# Shaping a nanobody against an acyl dehydratase

The target, an acyl dehydratase from the Terrabacteria group: MTAAAGPLLEDFHAGDVITTMGRTIAEADLLAFVQLTGLFEELWLDAGKAARTGLYQGRLVPGYLTLSFAEGLVVLAGAMRNAVGMLGVTDVSWKAPVSVGDTIHAEVEVVEARPSAKPDRGVVRLRHRVVNQDGALVLEYFSARLIRTAAGVPS

The starting nanobody: QVQLVETGGGLVQAGGSLRLSCAASGNILEIGIMGWYRQAPGKQRELVAAIASNGITKYADSVQGRFTISRDNAKNAVYLQMNSLTPEDTAVYFCNALGLSRALGGRLVDYWGQGTQVTVSS

In silico complex, binder last:
């Protein structure tokens, strides 16, 4: 018989907070991400151009890099081991610029955990707050996921 | 020490063609993105075309369909075929590479060439 690793629907309660580990955005991460995605914008391809605006220090990263890394941090925290699907990501707001060398982590609040029509899974809604090394909020978004219930765990 | 050396510039009549070449040499750990920028007198430097090591490209709207960027990863070289040239294409063209510096412990660095003049007469 096998037991599920990680939290099931019944383990998520509104108001619970998951705090992830930090991740420093490396120079190689930016190069790989822009090549993979094709996000060829001069703000991160030409650091001199970004510096000339007077608004940023260092080499900026795409907002979608920050979002992707924030999701990776949630996965690495172990909270999504029983997730069976992503239902949506909403209300994505980039609050502050992020540059190579910044360290981000996520503070993830359970907004809602509810049963679905199927007894083997339910819905967890999460509020994600991504903060940098200075404690500044850089990204906020909501996600909704299908999570396996205890009834859905194979015996 | 990393050098980018451009060749192929010159004077050409409107409607003509030129091919720019650039090779990167020196203590480079990895070059990911190579490209061409241009600067006309009194204007800011602008991107003309870029190409990633996996072949994904981007072109400025003003050159789409007329210019073709390509690269040779083994030589760390990038090429710009410029067709149907107009006087508005007159500028200094700079080779650019975005890469990880071996001498700087893998830091990401913008490398720039000295530039090559392209002049298109009417």
């Amino acid at each position: 018989m096998t037991a599920a690793a990680g939290p099931l629907l019944e383990d998520f309660h509104a108001g619970d907070v998951i705090t992830t580990m930090g991740r420093t955005i490396a120079e190689a991460d930016l190069l790989a991400f822009v090549q993979l995605t094709g996000l060829f914008e001069e703000l991160w391809l030409d650091a001199g151009k970004a510096a000339r605006t007077g608004l940023y220090q260092g080499r900026l990263v795409p907002g979608y890099l920050t979002l992707s890394f924030a999701e990776g941090l949630v996965v690495l925290a172990g909270a999504m081991r029983n997730a069976v699907g992503m239902l949506g990501v909403t209300d994505v707001s980039w609050k502050a610029p992020v540059s190579v060398g910044d360290t981000i982590h996520a503070e993830v609040e359970v907004v809602e955990a509810r049963p679905s029509a199927k007894p083997d899974r339910g819905v967890v809604r999460l509020r994600h707050r991504v903060v940098n090394q200075d404690g500044a909020l850089v990204l906020e978004y909501f996600s909704a996921r299908l999570i396996r219930t205890a009834a859905g765990v194979p015996s | 020490q990393v050098q980018l050396v451009e060749t192929g510039g010159g004077l050409v009549q409107a409607g003509g063609s030129l091919r720019l070449s650039c090779a990167a040499s020196g203590n480079i750990l990895e070059i990911g993105i190579m490209g061409w920028y241009r600067q006309a007198p009194g204007k800011q430097r602008e991107l003309v075309a870029a190409i990633a090591s996996n072949g994904i490209t981007k072109y400025a709207d003003s050159v789409q369909g007329r210019f073709t960027i390509s690269r040779d990863n083994a030589k760390n070289a990038v090429y710009l075929q410029m067709n149907s040239l107009t006087p508005e294409d007159t500028a200094v063209y700079f080779c650019n590479a975005l890469g990880l510096s071996r001498a700087l412990g893998g830091r990401l660095v913008d490398y720039w060439g000295q530039g090559t003049q392209v002049t298109v007469s009417s």

The target site spans helices and loops, with nonpolar Leu31, Phe40 and Leu45 among polar Gln35 and charged Glu27, Glu41, Glu42, Asp46 and Arg59. Numbering runs sequentially along each chain, without an antibody scheme.

All structures and binding effects here are computed, not measured in a laboratory. Each design mutates the parent sequence, meaning the best nanobody so far.

## Design 1

Problem: What does Ile56Leu do in CDR2?

Solution: It is predicted to stabilize the complex and is carried forward. Isoleucine rests against target Phe40, whereas leucine, branching farther from the backbone, also reaches target Gly38. That broader fit may outweigh the loss of a salt bridge between binder Lys58 and target Glu41.

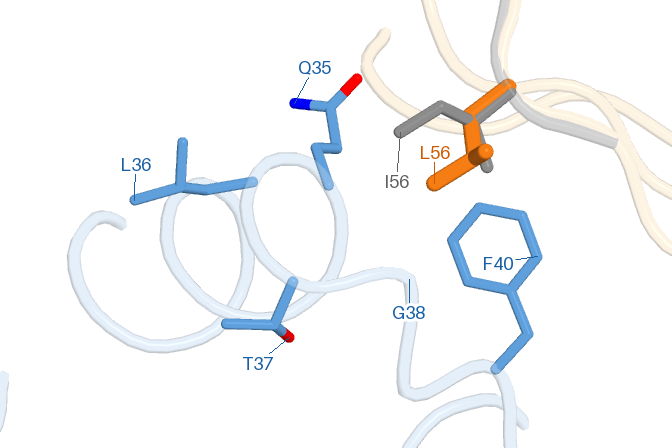
Ile56Leu is shown with the old side chain in gray, the new in orange, and target residues including Gly38 and Phe40 in blue. Here and below, any dashes link polar atoms that lie close in one sampled model; the text counts only contacts that most of the models share.

## Design 2

Problem: How does Gly32Asp/Leu98Glu/Gly106Ile, spanning CDR1 and CDR3, fare?

Solution: It scores far below the parent sequence and is dropped. Binder Leu98 lies against target Leu31 and Leu45 in the parent, while both glycines only graze the target. The variant has no reliable pose. A charge beside those leucines may be costly, but its effect is not isolated.

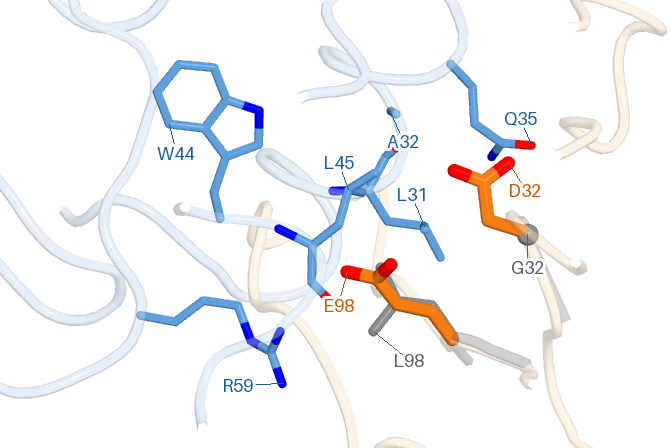
Leu98Glu and Gly32Asp are overlaid on the parent's pose near target Leu31, Gln35 and Leu45.

## Design 3

Problem: What follows from Leu108Tyr in CDR3?

Solution: The nanobody is far less likely to bind, by the model, so leucine stays. It nestles among target Glu27, Leu30, Leu31 and Arg59, with a backbone hydrogen bond to Glu27. The variant cannot be placed confidently, perhaps because this particular parent accommodates the larger ring poorly.

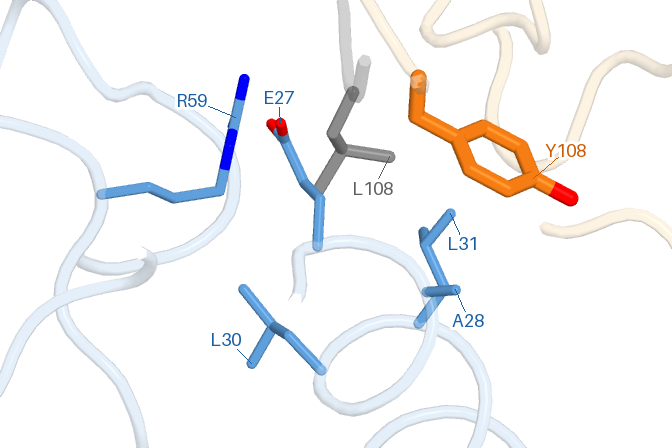
Leu108Tyr appears beside target Glu27, Leu30, Leu31 and Arg59.

## Design 4

Problem: What is the effect of Glu30Ser/Leu98Glu/Val109Arg in CDR1 and CDR3?

Solution: The set is predicted to destabilize the complex greatly and is not kept. Binder Glu30 and Val109 make only glancing contacts, so suspicion again falls on glutamate beside target Leu31 and Leu45. With no dependable pose and several mutations together, that remains a guess.

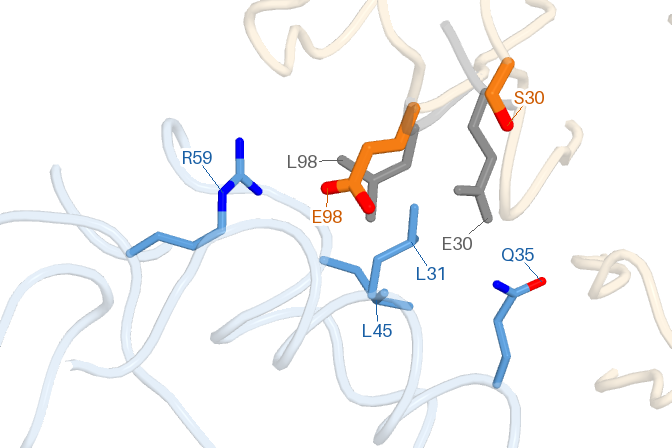
Leu98Glu and Glu30Ser are laid onto the parent's pose by target Leu31, Gln35 and Leu45.

## Design 5

Problem: What does Leu98Asn do on its own?

Solution: It scores far below the parent sequence, which stands. No trustworthy pose emerges. In this background, a small polar amide apparently cannot make up for leucine's nonpolar contact with target Leu31 and Leu45.

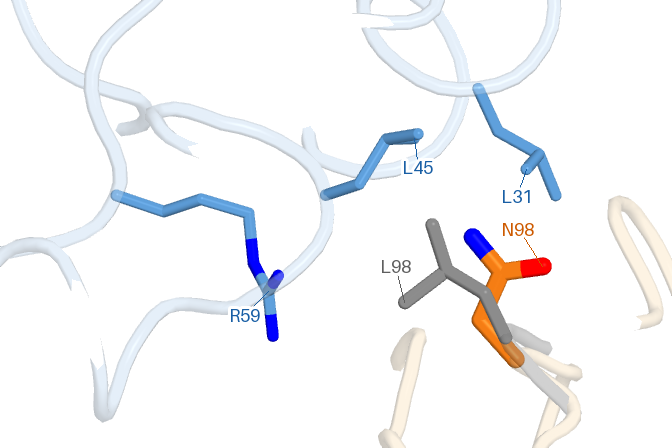
Leu98Asn is overlaid on the parent's pose with target Leu31, Leu45 and Arg59.

## Design 6

Problem: How does the complex respond to Asn54Gly in CDR2?

Solution: The design scores about level with the parent sequence and is not adopted. Asparagine hydrogen-bonds to the backbone of target Gln35, while glycine makes no lasting contact. The bond seems to add little, perhaps because water serves equally well as a partner.

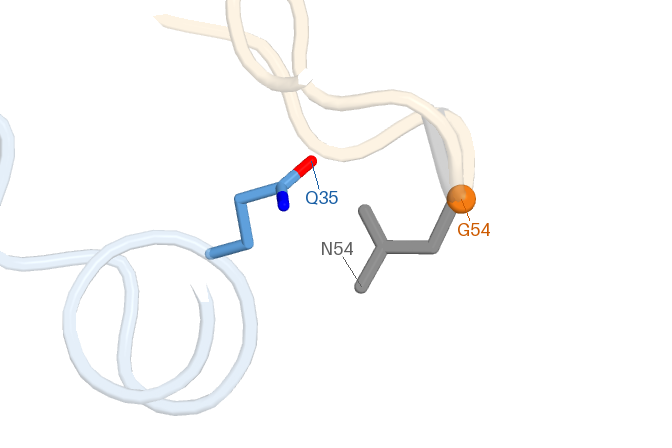
Asn54Gly is shown next to target Gln35.

## Design 7

Problem: What comes of Gly32Leu/Lys58Tyr/Asp110Met, with a mutation in each CDR?

Solution: By the model, binding becomes much less likely, and the parent sequence is retained. There, binder Lys58 lies along target Phe40 and hydrogen-bonds to its backbone. Binder Asp110, though near the like-charged target Asp46, bonds to the backbone of target Ala47 and pairs with target Arg59. Removing these polar groups may hurt, but the variant's pose is too uncertain to say.

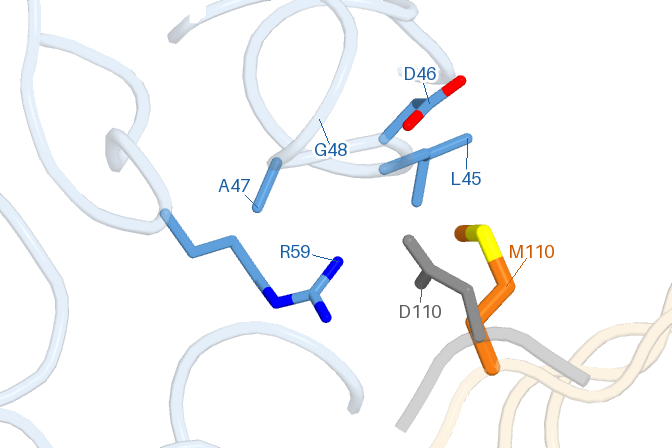
Asp110Met is drawn with target Asp46, Ala47 and Arg59.

## Design 8

Problem: What happens with Ile33Thr in CDR1?

Solution: Strong destabilization is predicted, so isoleucine remains. It sits against target Val34, Gln35 and Phe40, whereas the variant finds no reliable placement. Threonine is similarly branched but smaller and polar, which suggests that this patch needs nonpolar bulk.

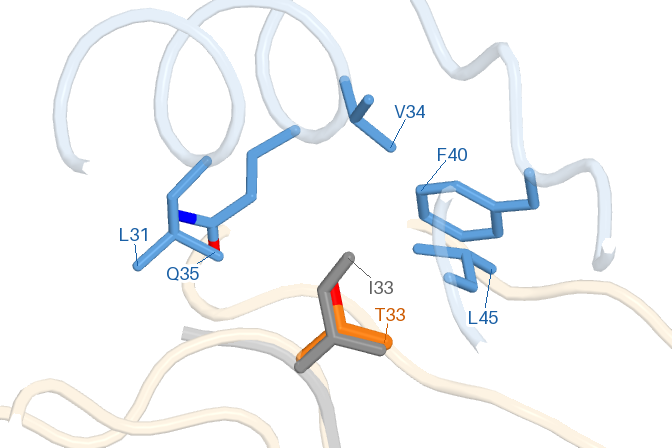
Ile33Thr is placed on the parent's pose near target Val34, Gln35 and Phe40.

## Design 9

Problem: How does Leu100Pro in CDR3 compare?

Solution: It scores far below the parent sequence and is set aside. Leucine covers Glu27, Ala28 and Leu31 on a target helix, and proline yields no convincing pose. Proline has less reach and restricts the backbone, either of which could spoil the fit.

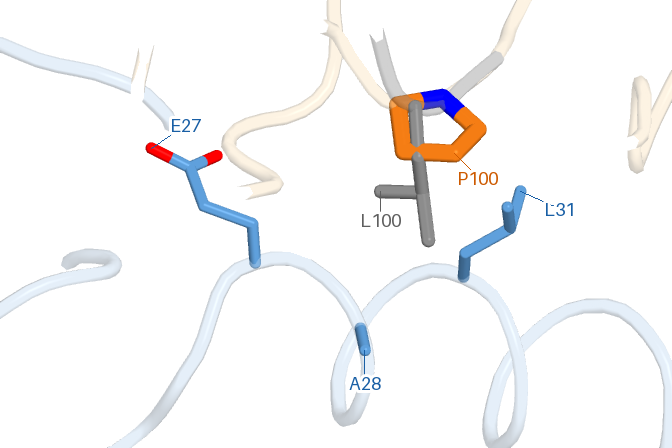
Leu100Pro is overlaid on the parent's pose beside target Glu27, Ala28 and Leu31.

## Design 10

Problem: What does Lys58Gln change in CDR2?

Solution: The model finds this nanobody less likely to bind, and lysine stays. The new pose is uncertain. Shorter, neutral glutamine may fail to match lysine's packing and hydrogen bond with target Phe40, and it offers no charge to complement target Glu41.

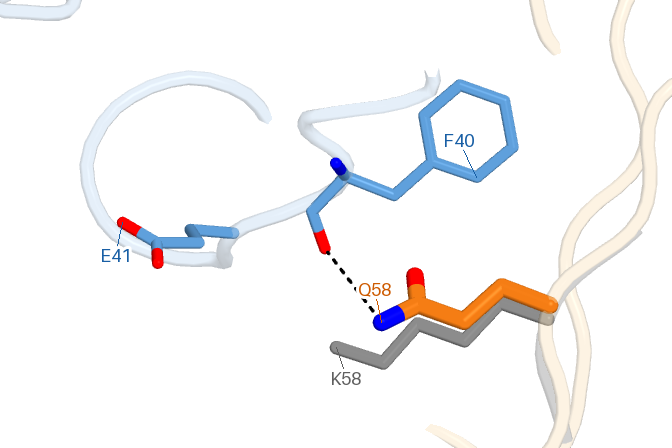
Lys58Gln appears with target Phe40 and Glu41.

## Design 11

Problem: What results from Ala52Gly in CDR2?

Solution: The design scores above the parent sequence and replaces it. Alanine presses on target Gln35, while glycine only brushes Gln35 and Phe40. Elsewhere, binder Tyr37 meets target Glu42 and binder Lys58 regains its salt bridge with target Glu41, although binder Leu56 leaves target Gly38. Removing a methyl group may let the nanobody settle differently.

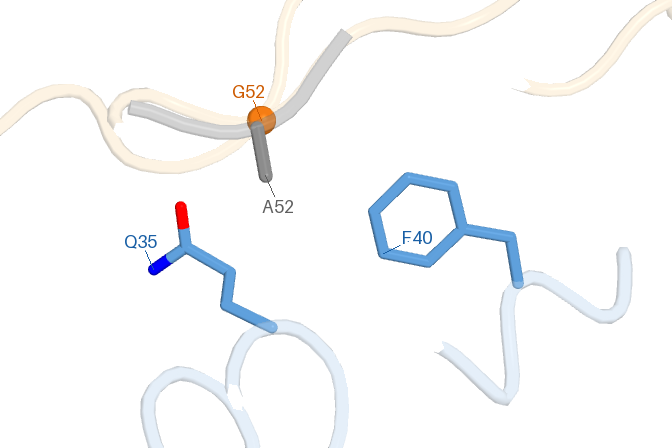
Ala52Gly is shown by target Gln35 and Phe40.

## Design 12

Problem: How does Ser53Ile/Leu98Asn/Leu108Tyr, across CDR2 and CDR3, fare?

Solution: It is predicted to stabilize the complex greatly and becomes the parent sequence. Binder Ile53 keeps the backbone hydrogen bond to target Gln35 but loses serine's side-chain bond. Binder Asn98 gives up target Leu31, stays against target Leu45 and hydrogen-bonds to its backbone. Binder Tyr108 retains leucine's contacts and adds a backbone hydrogen bond to target Arg59.

Binder Glu30, Ala50 and Arg107 also gain packing against target Leu31, Phe40 and Glu27, respectively, while binder Asn54 loses its bond to target Gln35.

Leu98Asn and Leu108Tyr each score poorly alone in an earlier parent. They may depend on each other, or on binder Ile53 or Gly52, so no single mutation earns the credit.

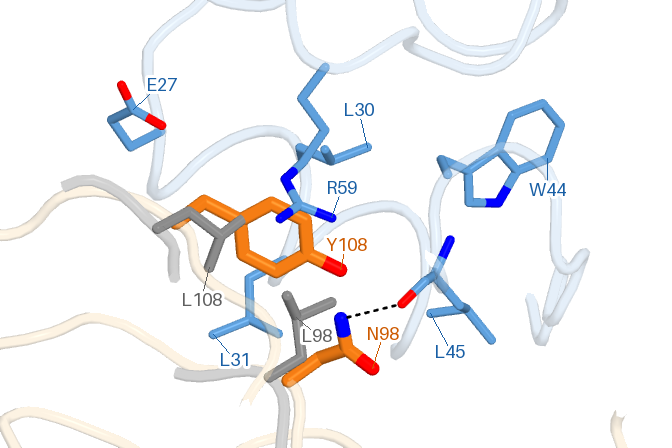
Leu108Tyr and Leu98Asn are drawn among target Glu27, Leu31, Leu45 and Arg59.

## Design 13

Problem: What does Gly52Thr/Gly99Lys/Leu100Tyr do in CDR2 and CDR3?

Solution: Modelled binding is far less likely, leaving the parent sequence unchanged. Both glycines skim the target, and binder Leu100 lies against target Glu27, Ala28 and Leu31. Every replacement adds bulk, so crowding is plausible, though no reliable pose confirms it.

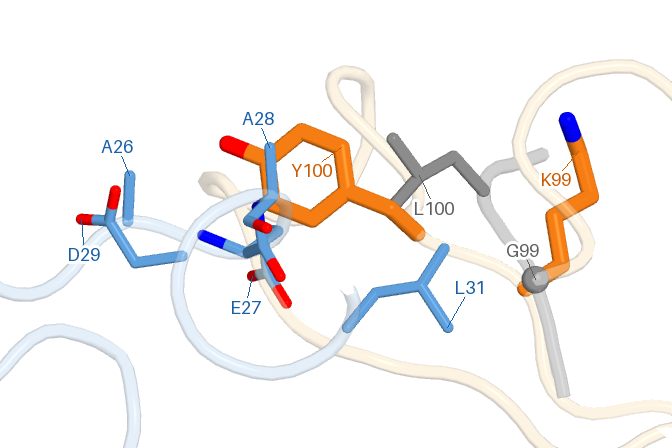
Leu100Tyr and Gly99Lys are laid onto the parent's pose near target Glu27, Ala28 and Leu31.

## Design 14

Problem: What is the effect of Thr57Ala in CDR2?

Solution: Predicted stability is essentially unchanged, and threonine is kept. Either residue makes only faint contact with target Phe40, which probably explains the indifference.

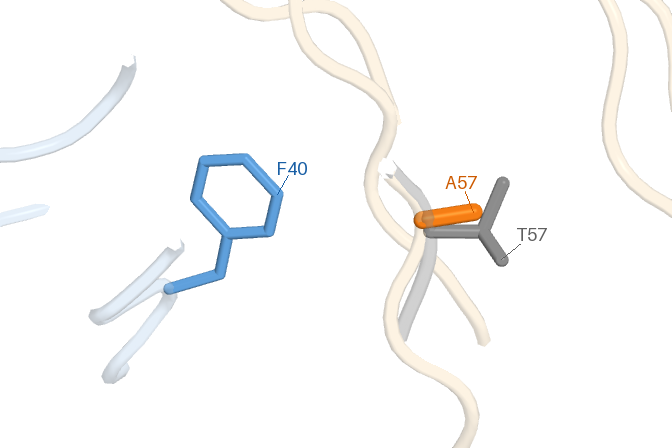
Thr57Ala appears beside target Phe40.

## Design 15

Problem: What follows from Leu56Val/Asn98Asp/Arg107Leu in CDR2 and CDR3?

Solution: The combination scores far below the parent sequence and is discarded. Without a dependable pose, several causes remain possible. Valine shortens a side chain resting on target Phe40, aspartate lacks the amide that bonds to the backbone of target Leu45, and leucine cannot form arginine's salt bridge with target Glu27.

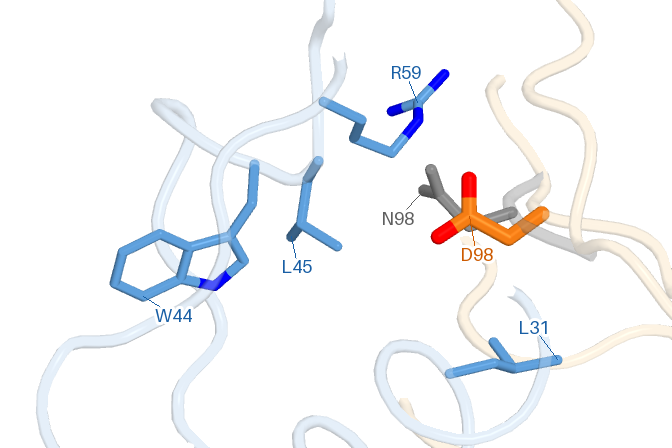
Asn98Asp is overlaid on the parent's pose with target Leu31, Trp44, Leu45 and Arg59.

## What does this target want from a binder?

The best overall is design 12: QVQLVETGGGLVQAGGSLRLSCAASGNILEIGIMGWYRQAPGKQRELVAAIGINGLTKYADSVQGRFTISRDNAKNAVYLQMNSLTPEDTAVYFCNANGLSRALGGRYVDYWGQGTQVTVSS

It carries Ala52Gly/Ser53Ile/Ile56Leu/Leu98Asn/Leu108Tyr and scores far above the start, with moderate confidence in its predicted interface.

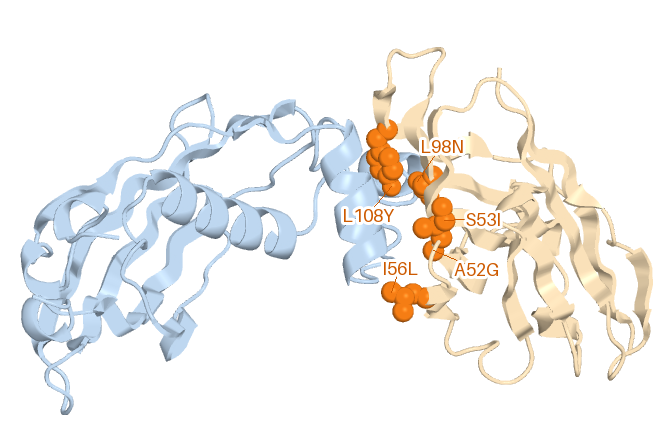
The whole final complex shows the target in pale blue and the binder in pale orange, with side chains that differ from the start as orange spheres.

The predictions favor nonpolar cover for the target surface around Leu31 and Phe40, supplied by binder Ile33, Leu56 and Leu100, together with a minimal glycine at binder position 52. Complementary charges accompany this core: binder Arg45, Lys58, Arg107 and Asp110 pair with target Asp46, Glu41, Glu27 and Arg59, respectively, though only Lys58 is tested alone. Framework residues Tyr37 and Leu47 also meet target Glu42.

A hydrogen-bonding asparagine at binder position 98 and an aromatic tyrosine at 108 are favored only in combination, alongside Ile53 and Gly52. Binder positions 54 and 57 tolerate smaller residues. The predictions argue against threonine at 33, proline at 100 and glutamine at 58, and, more tentatively, against an acid at 98, which appears only in poorly scoring combinations.